Our target is a GNAT family N-acetyltransferase from Oceanobacillus: MKVMPVKHATYEQLDDFLTRNDRIDKPLLFDKGFVVEIGGRIEASFILDELDSGGYWLKQLYITQSHAAKLPVLLETILQIARKQEAKIVYVHSHQPVVDILLESLDFQQEKNKQNIPEKSVTSGCWWSYHVS

We start from this antibody Fv, numbered sequentially along each chain: VH: EVKLVESEGGLVQPGSSMKFSCTASGFIISNQRMAWVRQVPGKGLEWVANIRRGGGTTDYLDSLKSRFIISRDNAKNILYLQMSSLKSEDTATYYCARLTIAKGFTYWGQGTTLTVSS VL: DIVMTQSQKFMSTSVGDRVSVTCKASQNFFNFIAWYQQKPGQSPKALIYSADERYSGVPDRFTGSGSGTDFTLTINNVQSEDLAYFCQQFYNGKTTFGGGTKLEIK

The predicted pose of the binder on its target:
């Protein structure tokens, strides 16, 4: 599993991935995104969106169905990248109970105080945070 | 280098208490999930307890929850296992270990042996 | 709780053989499957995580495979030694190991 900024991927790798996954928001991915190579092919993407005061919002985390079982390792790897970028905290938003269980298992904490969340206009689902330091 | 060293084991009588320590070096113990795993001679591995990073949330094997306590001293970088009301079936080698949920038990101590016998 | 079953406790084999050690989980929950090797008198050593990922320094003769509830550790070119292999799963704050499989080398 190899994680790299989108700008470090070849055009061929990106074209292959985006052609197979047409729901991805390309402008934000190309601006702030990362791609994940598994077995020589890009199979996942995500965005680490920097917030004020050293927090990050993990957005648009996508993994192909054939590699969905790699999601826990990918999440731990993303947290290591955030730590290297000197993040204080990483936020994740979830609409799915199975993802909530996964996040809790990976030592994320559910944010119940709406004053602490990155985007207050998001009113459904659950917010989770991980204190990196 | 990451290193985990368990305290010396012992022979105790049933009903006794014992406390193992595990000295960690090469990393900050409070930043990691830590665990105790035991192995009865000639048998398989049995997870005993873990302590989560940060605030010290603990999880236990259900059958041991009332008698065993995992804890840590962050200032000394030491993990503990307090065992009370010991029984002969607690006779085992006890391993201190560091883990992540996705990658499992990456680092293990050398093990320390508890014998509970009359 | 997830129960991890290694149905074969002992397997006879010879140096240079290819052996497959199996592990069955009682339910499917993300591939939190790891494999460990243990030599007599030593602590376990991590081999495989996430069902098919090798830890750094683990030789490529060790291969993990499987998904869902059925997992396999394949050992090519078996080396001389009595060795035990354990699978492990994590679920809901708890760890469960398989009962172990010991290779008997002839």
């Amino acid at each position: 599993m190899k994680v790299m900024p989108v700008k470090h991927a070849t055009y061929e790798q990106l074209d292959d991935f985006l052609t197979r996954n047409d729901r991805i928001d390309k402008p934000l991915l190309f601006d702030k995104g990362f791609v994940v190579e598994i077995g020589g092919r890009i199979e996942a993407s995500f965005i680490l969106d920097e917030l004020d005061s050293g927090g990050y919002w993990l957005k648009q985390l996508y993994i192909t169905q054939s590699h969905a079982a790699k999601l826990p390792v990918l999440l731990e790897t993303i947290l290591q990248i955030a730590r290297k970028q000197e993040a204080k905290i990483v936020y994740v938003h979830s609409h799915q109970p199975v993802v909530d269980i996964l996040l809790e298992s990976l030592d994320f904490q559910q944010e119940k105080n709406k004053q602490n969340i990155p985007e207050k206009s998001v009113t459904s689902g659950c917010w989770w945070s991980y204190h990196v330091s | 280098e990451v290193k985990l060293v368990e305290s010396e084991g012992g022979l105790v009588q049933p009903g006794s208490s014992m406390k193992f320590s595990c000295t960690a070096s090469g990393f900050i113990i409070s930043n990691q999930r830590m665990a105790w795993v035991r192995q009865v001679p000639g048998k398989g591995l049995e997870w005993v307890a873990n302590i989560r990073r940060g605030g010290g949330t603990t999880d236990y094997l259900d059958s041991l929850k009332s008698r065993f306590i995992i804890s840590r001293d962050n200032a000394k970088n030491i993990l503990y296992l307090q065992m009370s009301s010991l029984k002969s079936e607690d006779t085992a080698t006890y391993y201190c270990a560091r883990l992540t949920i996705a990658k499992g038990f990456t680092y293990w101590g050398q093990g320390t042996t508890l014998t509970v016998s009359s | 709780d997830i129960v991890m079953t290694q149905s074969q406790k002992f397997m006879s084999t010879s140096v240079g053989d290819r052996v497959s050690v199996t592990c069955k989980a009682s339910q499917n929950f993300f591939n939190f499957i790891a494999w460990y090797q243990q030599k007599p008198g030593q602590s376990p050593k991590a081999l495989i995580y996430s069902a098919d990922e090798r830890y750094s320094g683990v030789p490529d003769r060790f291969t993990g495979s499987g998904s869902g509830t059925d997992f396999t550790l394949t050992i090519n070119n078996v080396q001389s030694e009595d060795l035990a292999y354990f699978c492990q799963q994590f679920y809901n704050g708890k760890t469960t190991f398989g009962g172990g499989t010991k290779l008997e080398i002839k």

Every structure here, and every gain, loss or tie, is computed rather than measured.

## Heavy-chain Ile101Lys

We begin in CDR-H3, where heavy-chain Ile101 rests against target Leu106 and hydrogen-bonds through its backbone to target Glu76. Lysine here is predicted to weaken binding severely, and the antibody cannot be placed reliably. Burying a charge against leucine is probably too costly.

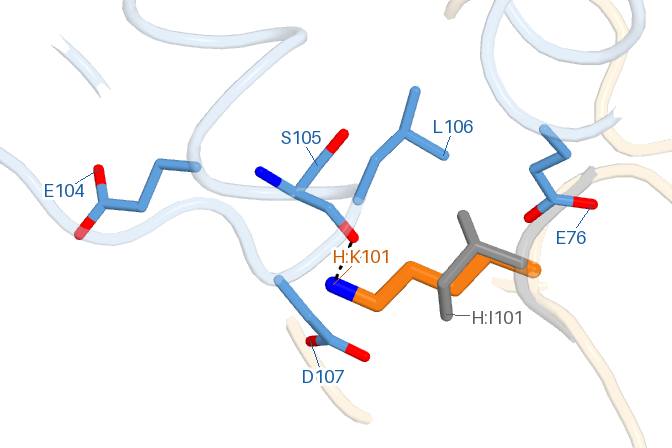
Heavy-chain Ile101Lys near target Glu76 and Leu106, with the old side chain gray, the new one orange and target residues blue. The close-ups each come from a single predicted structure, whose polar contacts are dashed; the discussion ignores those that don't recur across predictions.

## Heavy-chain Ile101Leu, light-chain Phe30His

The same isoleucine now becomes leucine, while histidine replaces light-chain Phe30, which covers target Pro72, Val98 and Leu102. The pair underperforms badly in silico, leaving no trustworthy complex. A polar ring may suit that hydrophobic patch poorly, though we cannot separate the mutations.

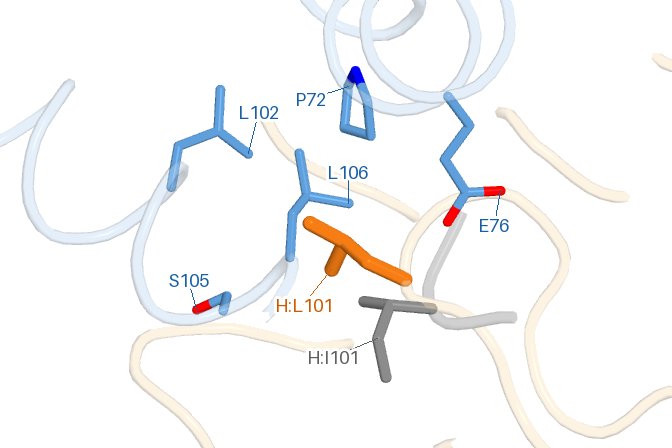
Heavy-chain Ile101Leu beside target Glu76, Ser105 and Leu106.

## Light-chain Tyr49Val and Asp52Asn

Framework Tyr49 leans on target Val73, and Asp52 in CDR-L2 forms a salt bridge with target Lys70. Replacing both is expected to reduce affinity sharply. The binding geometry becomes uncertain, plausibly because valine has less reach and asparagine has no charge.

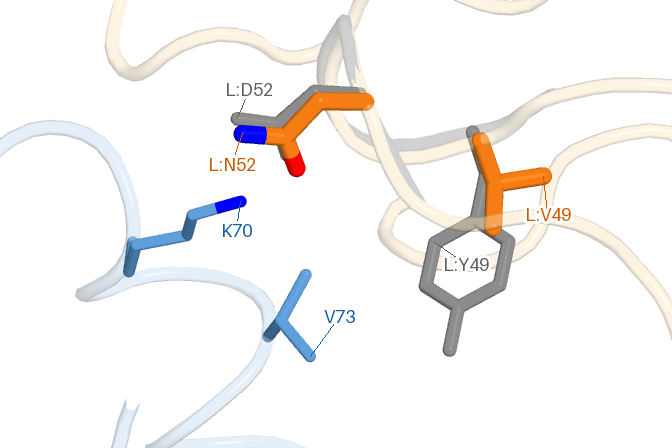
Light-chain Tyr49Val and Asp52Asn, overlaid on the earlier pose, with target Lys70 and Val73.

## Heavy-chain Ala102Ser, light-chain Ser50Lys

Heavy-chain Ala102 nestles among target Pro72, Val73 and Glu76, its backbone hydrogen-bonded to that glutamate. Light-chain Ser50 grazes target Ala69, Lys70 and Val73. This variant is far inferior by the score and yields no dependable structure. A hydroxyl in a snug site could be responsible, as could a positive charge near target Lys70.

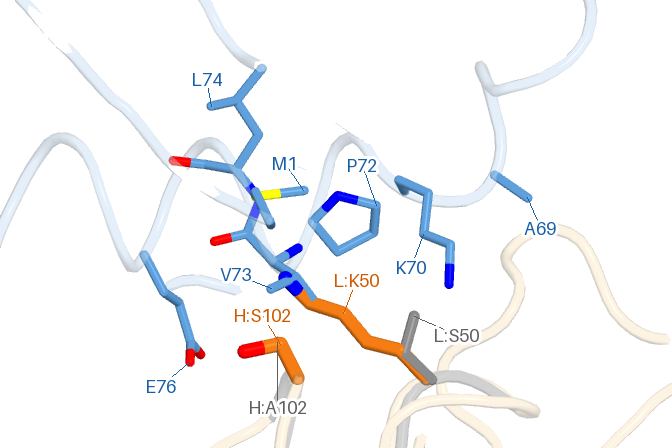
Heavy-chain Ala102Ser and light-chain Ser50Lys, overlaid on the earlier pose, with target Lys70, Pro72, Val73 and Glu76.

## Heavy-chain Arg52Trp and the CDR-L1 rings

Heavy-chain Arg52Trp comes with light-chain Phe29Met, Phe30Met and Phe32Tyr. The arginine only brushes target Glu104 and Asp107, while the phenylalanines together cover target Pro72, Val98, Ile101 and Leu102. Binding is predicted to weaken drastically, with no convincing pose. Disrupted aromatic packing is a reasonable suspect, but no mutation is isolated.

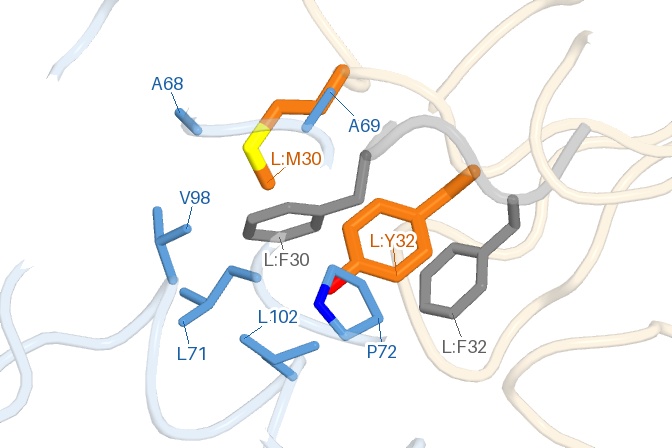
Light-chain Phe30Met and Phe32Tyr with target Pro72, Val98 and Leu102.

## Heavy-chain Ala102Glu

What if we change only the alanine tucked against target Pro72, Val73 and Glu76? Glutamate is predicted to impair binding greatly. We have no credible complex to inspect, but crowding and repulsion from target Glu76 are likely causes. The starting antibody remains our working design.

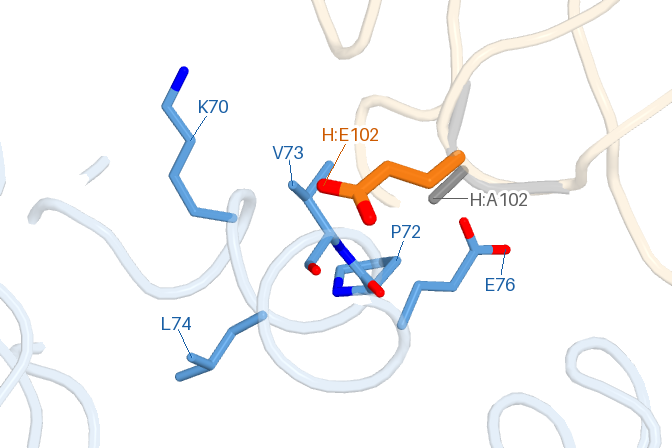
Heavy-chain Ala102Glu, overlaid on the earlier pose, with target Pro72, Val73 and Glu76.

## Heavy-chain Asn31His, light-chain Asn92Arg

These asparagines, in CDR-H1 and CDR-L3, make no lasting contact with the target. The variant outperforms the working design in silico, so we keep both mutations. The histidine just reaches target Arg83, the arginine skims target Ile101, and heavy-chain Arg52 gains a salt bridge to target Asp107. The benefit may be indirect, since the new side chains' contacts explain little.

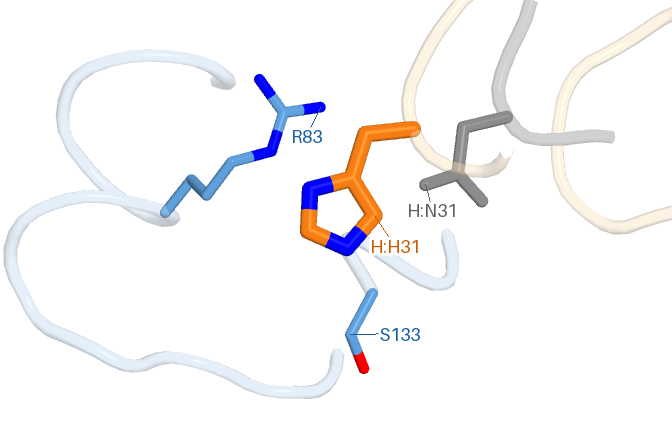
Heavy-chain Asn31His with target Arg83 and Ser133.

## Heavy-chain Lys103Arg, light-chain Asn31Gly

Heavy-chain Lys103 hardly reaches target Val73 and Glu76, and light-chain Asn31 sits against target Ala69. Together the mutations are expected to enhance affinity, and both carry forward. Arginine forms a salt bridge with target Glu76 and a hydrogen bond with target Thr77, while glycine largely lets go. Light-chain Ser50 gains a backbone hydrogen bond to target Lys70, and heavy-chain Arg52 loses its bridge. Arginine's longer, forked side chain may outweigh the losses.

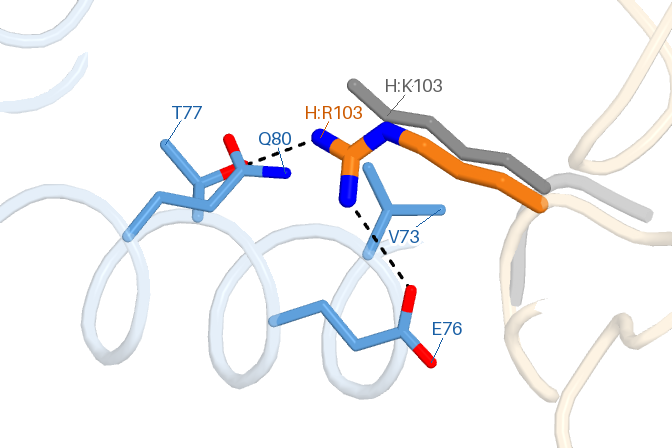
Heavy-chain Lys103Arg with target Val73, Glu76 and Thr77.

## Heavy-chain Arg53His

In CDR-H2, Arg53 lies against target Tyr130, hydrogen-bonding to it and to the backbone of target His131 and Val132. It also sits near target Arg83. Histidine is predicted to strengthen binding and joins the working design. It keeps the target Tyr130 and His131 contacts, probably with less charge repulsion. Among other shifts, heavy-chain His31 settles against target Arg83 and heavy-chain Arg52 recovers its bridge.

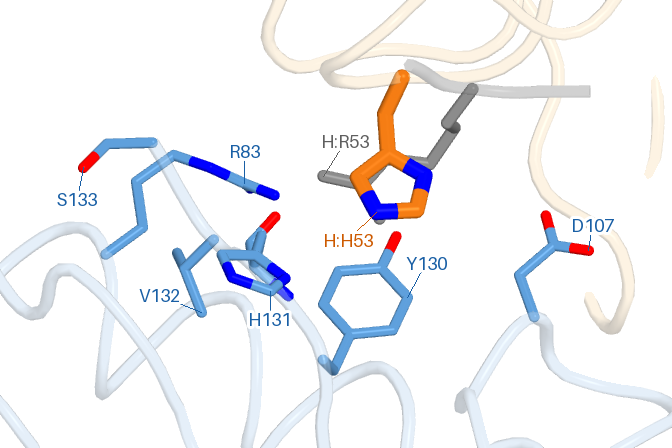
Heavy-chain Arg53His with target Arg83, Tyr130 and His131.

## Light-chain Phe32Asn

This CDR-L1 ring now touches target Pro72 and Leu106. Asparagine leaves predicted binding about the same, and we do not adopt it. It makes no stable contact, but gains elsewhere, including a hydrogen bond from heavy-chain His31 to target Arg83, may compensate.

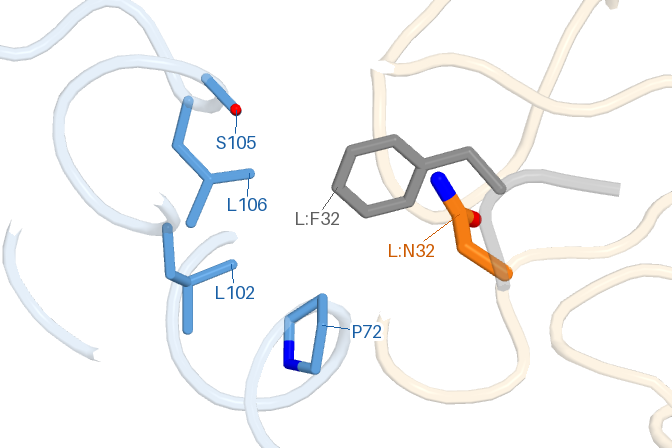
Light-chain Phe32Asn with target Pro72, Leu102 and Leu106.

## Heavy-chain Ile101Leu, light-chain Phe30Leu

Heavy-chain Ile101 contacts target Leu106 and Asp107 and retains its backbone bond to target Glu76. Light-chain Phe30 spans target Val98, Ile101 and Leu102. The two leucines are expected to reduce affinity greatly. The heavy-chain backbone bond disappears, and light-chain Leu30 reaches only target Leu102. Every variant lacking this ring has fared poorly, suggesting that its broad surface matters.

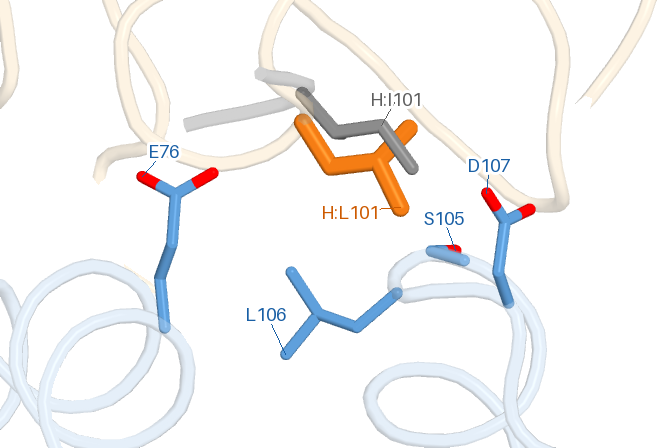
Heavy-chain Ile101Leu with target Glu76, Ser105, Leu106 and Asp107.

## Mutations across four loops

Here we combine heavy-chain Arg33Lys and Ile101Leu with light-chain Phe32Leu and Gly93Arg. Beforehand, the arginine pairs with target Asp107, the isoleucine meets target Glu76, Leu106 and Asp107, the phenylalanine touches target Pro72 and Leu106, and the glycine has no regular partner. The combination is superior by the score and becomes the working design.

Heavy-chain Lys33 keeps the salt bridge and adds packing, while heavy-chain Leu101 keeps the backbone bond and extends to target Tyr130. Light-chain Leu32 holds only target Pro72, and light-chain Arg93 bridges to target Glu104. These additions plausibly outweigh a lost hydrogen bond from heavy-chain Thr100 to target Glu76. With Ile101Leu tolerated here, suspicion for its earlier losses shifts further toward the light-chain Phe30 mutations.

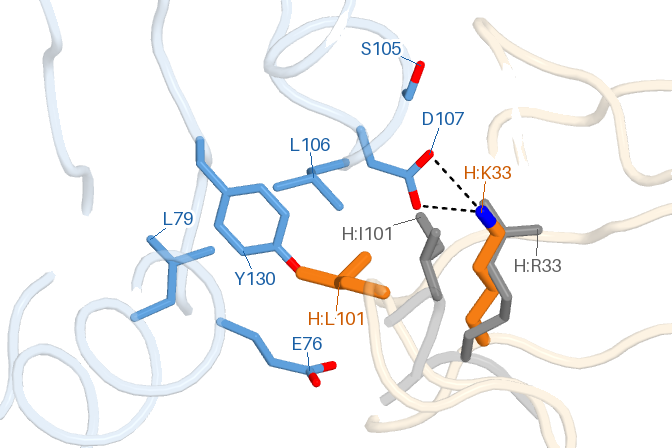
Heavy-chain Ile101Leu and Arg33Lys with target Glu76, Leu106, Asp107 and Tyr130.

## Light-chain Ile33Leu

This CDR-L1 isoleucine has no persistent target contact. Leucine underperforms in silico and is dropped. It has none either, yet heavy-chain Arg103 loses its hold on target Val73 and Thr77. Local contacts do not explain this result.

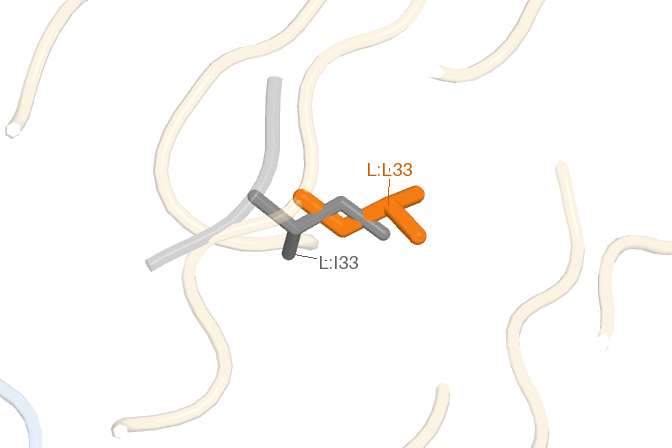
Light-chain Ile33Leu, with no target residue close enough to draw.

## Heavy-chain His31Gln and Arg52His

Heavy-chain His31 hydrogen-bonds to target Arg83, and heavy-chain Arg52 both packs and pairs with target Asp107. These mutations are predicted to impair binding. Glutamine merely grazes its partner, and histidine packs without a salt bridge, so the lost polar interactions probably account for the decline.

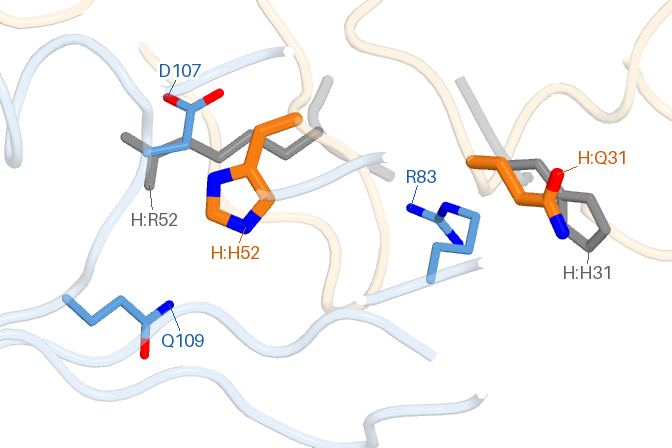
Heavy-chain His31Gln and Arg52His with target Arg83 and Asp107.

## Heavy-chain Thr57Ile

Thr57 in CDR-H2 lightly touches target Gln109. With isoleucine, expected affinity is essentially unchanged, so threonine stays. The contact remains marginal, as we might expect at the rim, although light-chain Arg93 loses its bridge to target Glu104.

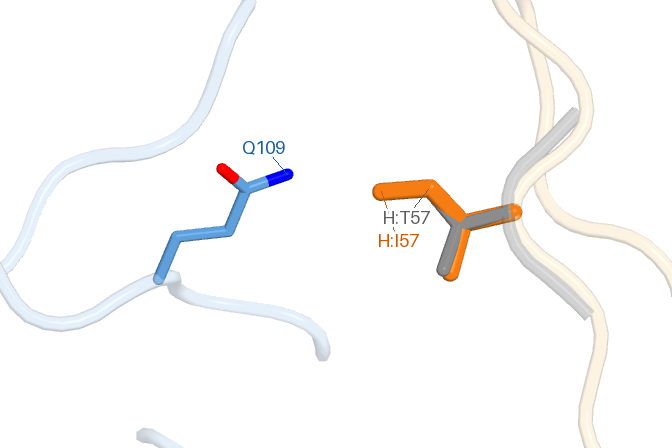
Heavy-chain Thr57Ile beside target Gln109.

## Light-chain Glu53Met and Arg92Ser

Light-chain Glu53 pairs with target Lys70. Light-chain Arg92 by now lies against target Ile101, bridges to target Glu104 and makes a backbone hydrogen bond to target Ser105. By the score, this variant is far inferior. Methionine still touches the lysine, but serine disengages. Removing two salt bridges together is the likely cost.

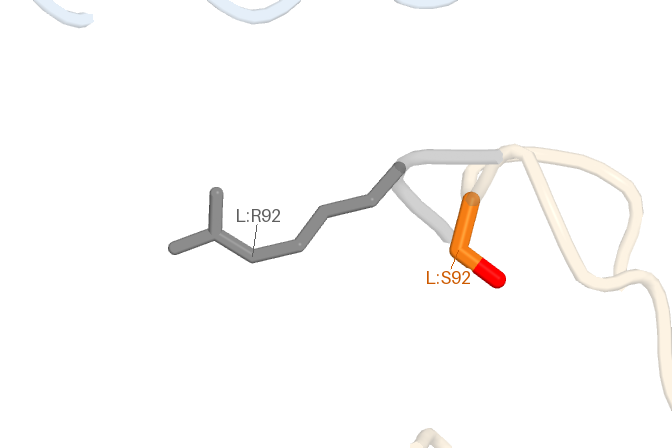
Light-chain Arg92Ser, with the old binder overlaid on the new pose and no target residue close enough to draw.

## Light-chain Phe90Ser

Phe90 in CDR-L3 does not consistently touch the target. Serine performs about equally in silico and is not retained. It also stays clear of the target, and the heavy-chain contacts gained and lost appear to balance.

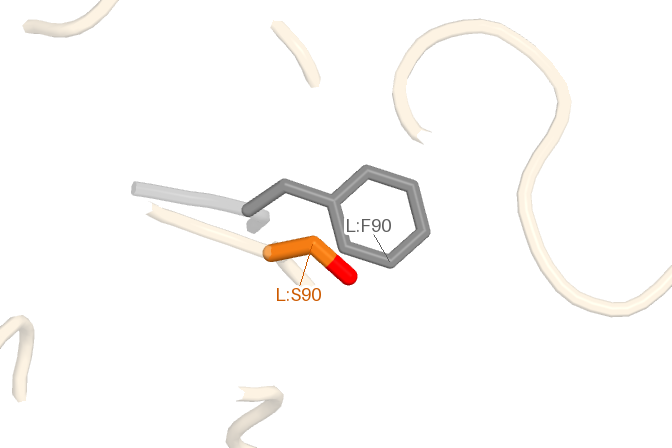
Light-chain Phe90Ser, with no target residue near enough to show.

## What the predictions favor

The best design carries heavy-chain Asn31His, Arg33Lys, Arg53His, Ile101Leu and Lys103Arg, with light-chain Asn31Gly, Phe32Leu, Asn92Arg and Gly93Arg. It far outperforms the start in silico, and its interface is modelled with confidence.

Its sequence is: VH: EVKLVESEGGLVQPGSSMKFSCTASGFIISHQKMAWVRQVPGKGLEWVANIRHGGGTTDYLDSLKSRFIISRDNAKNILYLQMSSLKSEDTATYYCARLTLARGFTYWGQGTTLTVSS VL: DIVMTQSQKFMSTSVGDRVSVTCKASQNFFGLIAWYQQKPGQSPKALIYSADERYSGVPDRFTGSGSGTDFTLTINNVQSEDLAYFCQQFYRRKTTFGGGTKLEIK

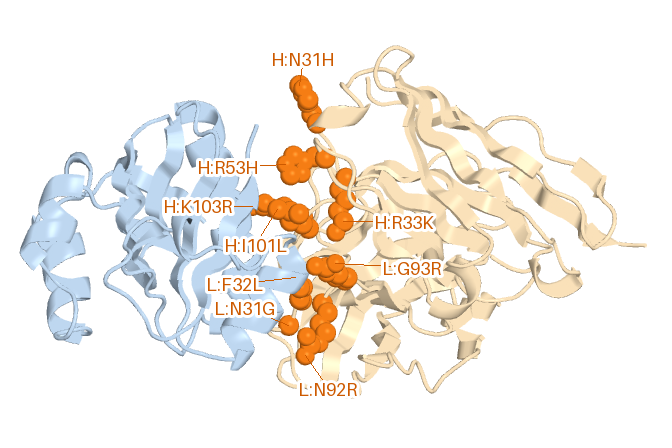
The final complex, with the target pale blue, the binder pale orange and side chains that differ from the start as orange spheres.

The predictions favor a hydrophobic center. That means an aliphatic residue at heavy-chain 101 against target Leu106 and a small alanine at heavy-chain 102, both offering their backbones to target Glu76. Light-chain rings at 29, 30 and 49 cover the target's helices, with Phe30 the best supported, while light-chain 32 is more forgiving.

Around that center, they favor complementary charges: positive at heavy-chain 33 and 52 for target Asp107, at heavy-chain 103 for target Glu76 and at light-chain 92 and perhaps 93 for target Glu104, and negative at light-chain 52 and 53 for target Lys70. Histidines at heavy-chain 31 and 53 suit target Arg83 and Tyr130.

Many of these preferences rest on combined mutations. With that caution, the predictions argue against charge at heavy-chain 101 or 102, positive side chains beside target Arg83 or Lys70, and giving up light-chain Phe30 or the salt bridges to target Lys70 and Asp107.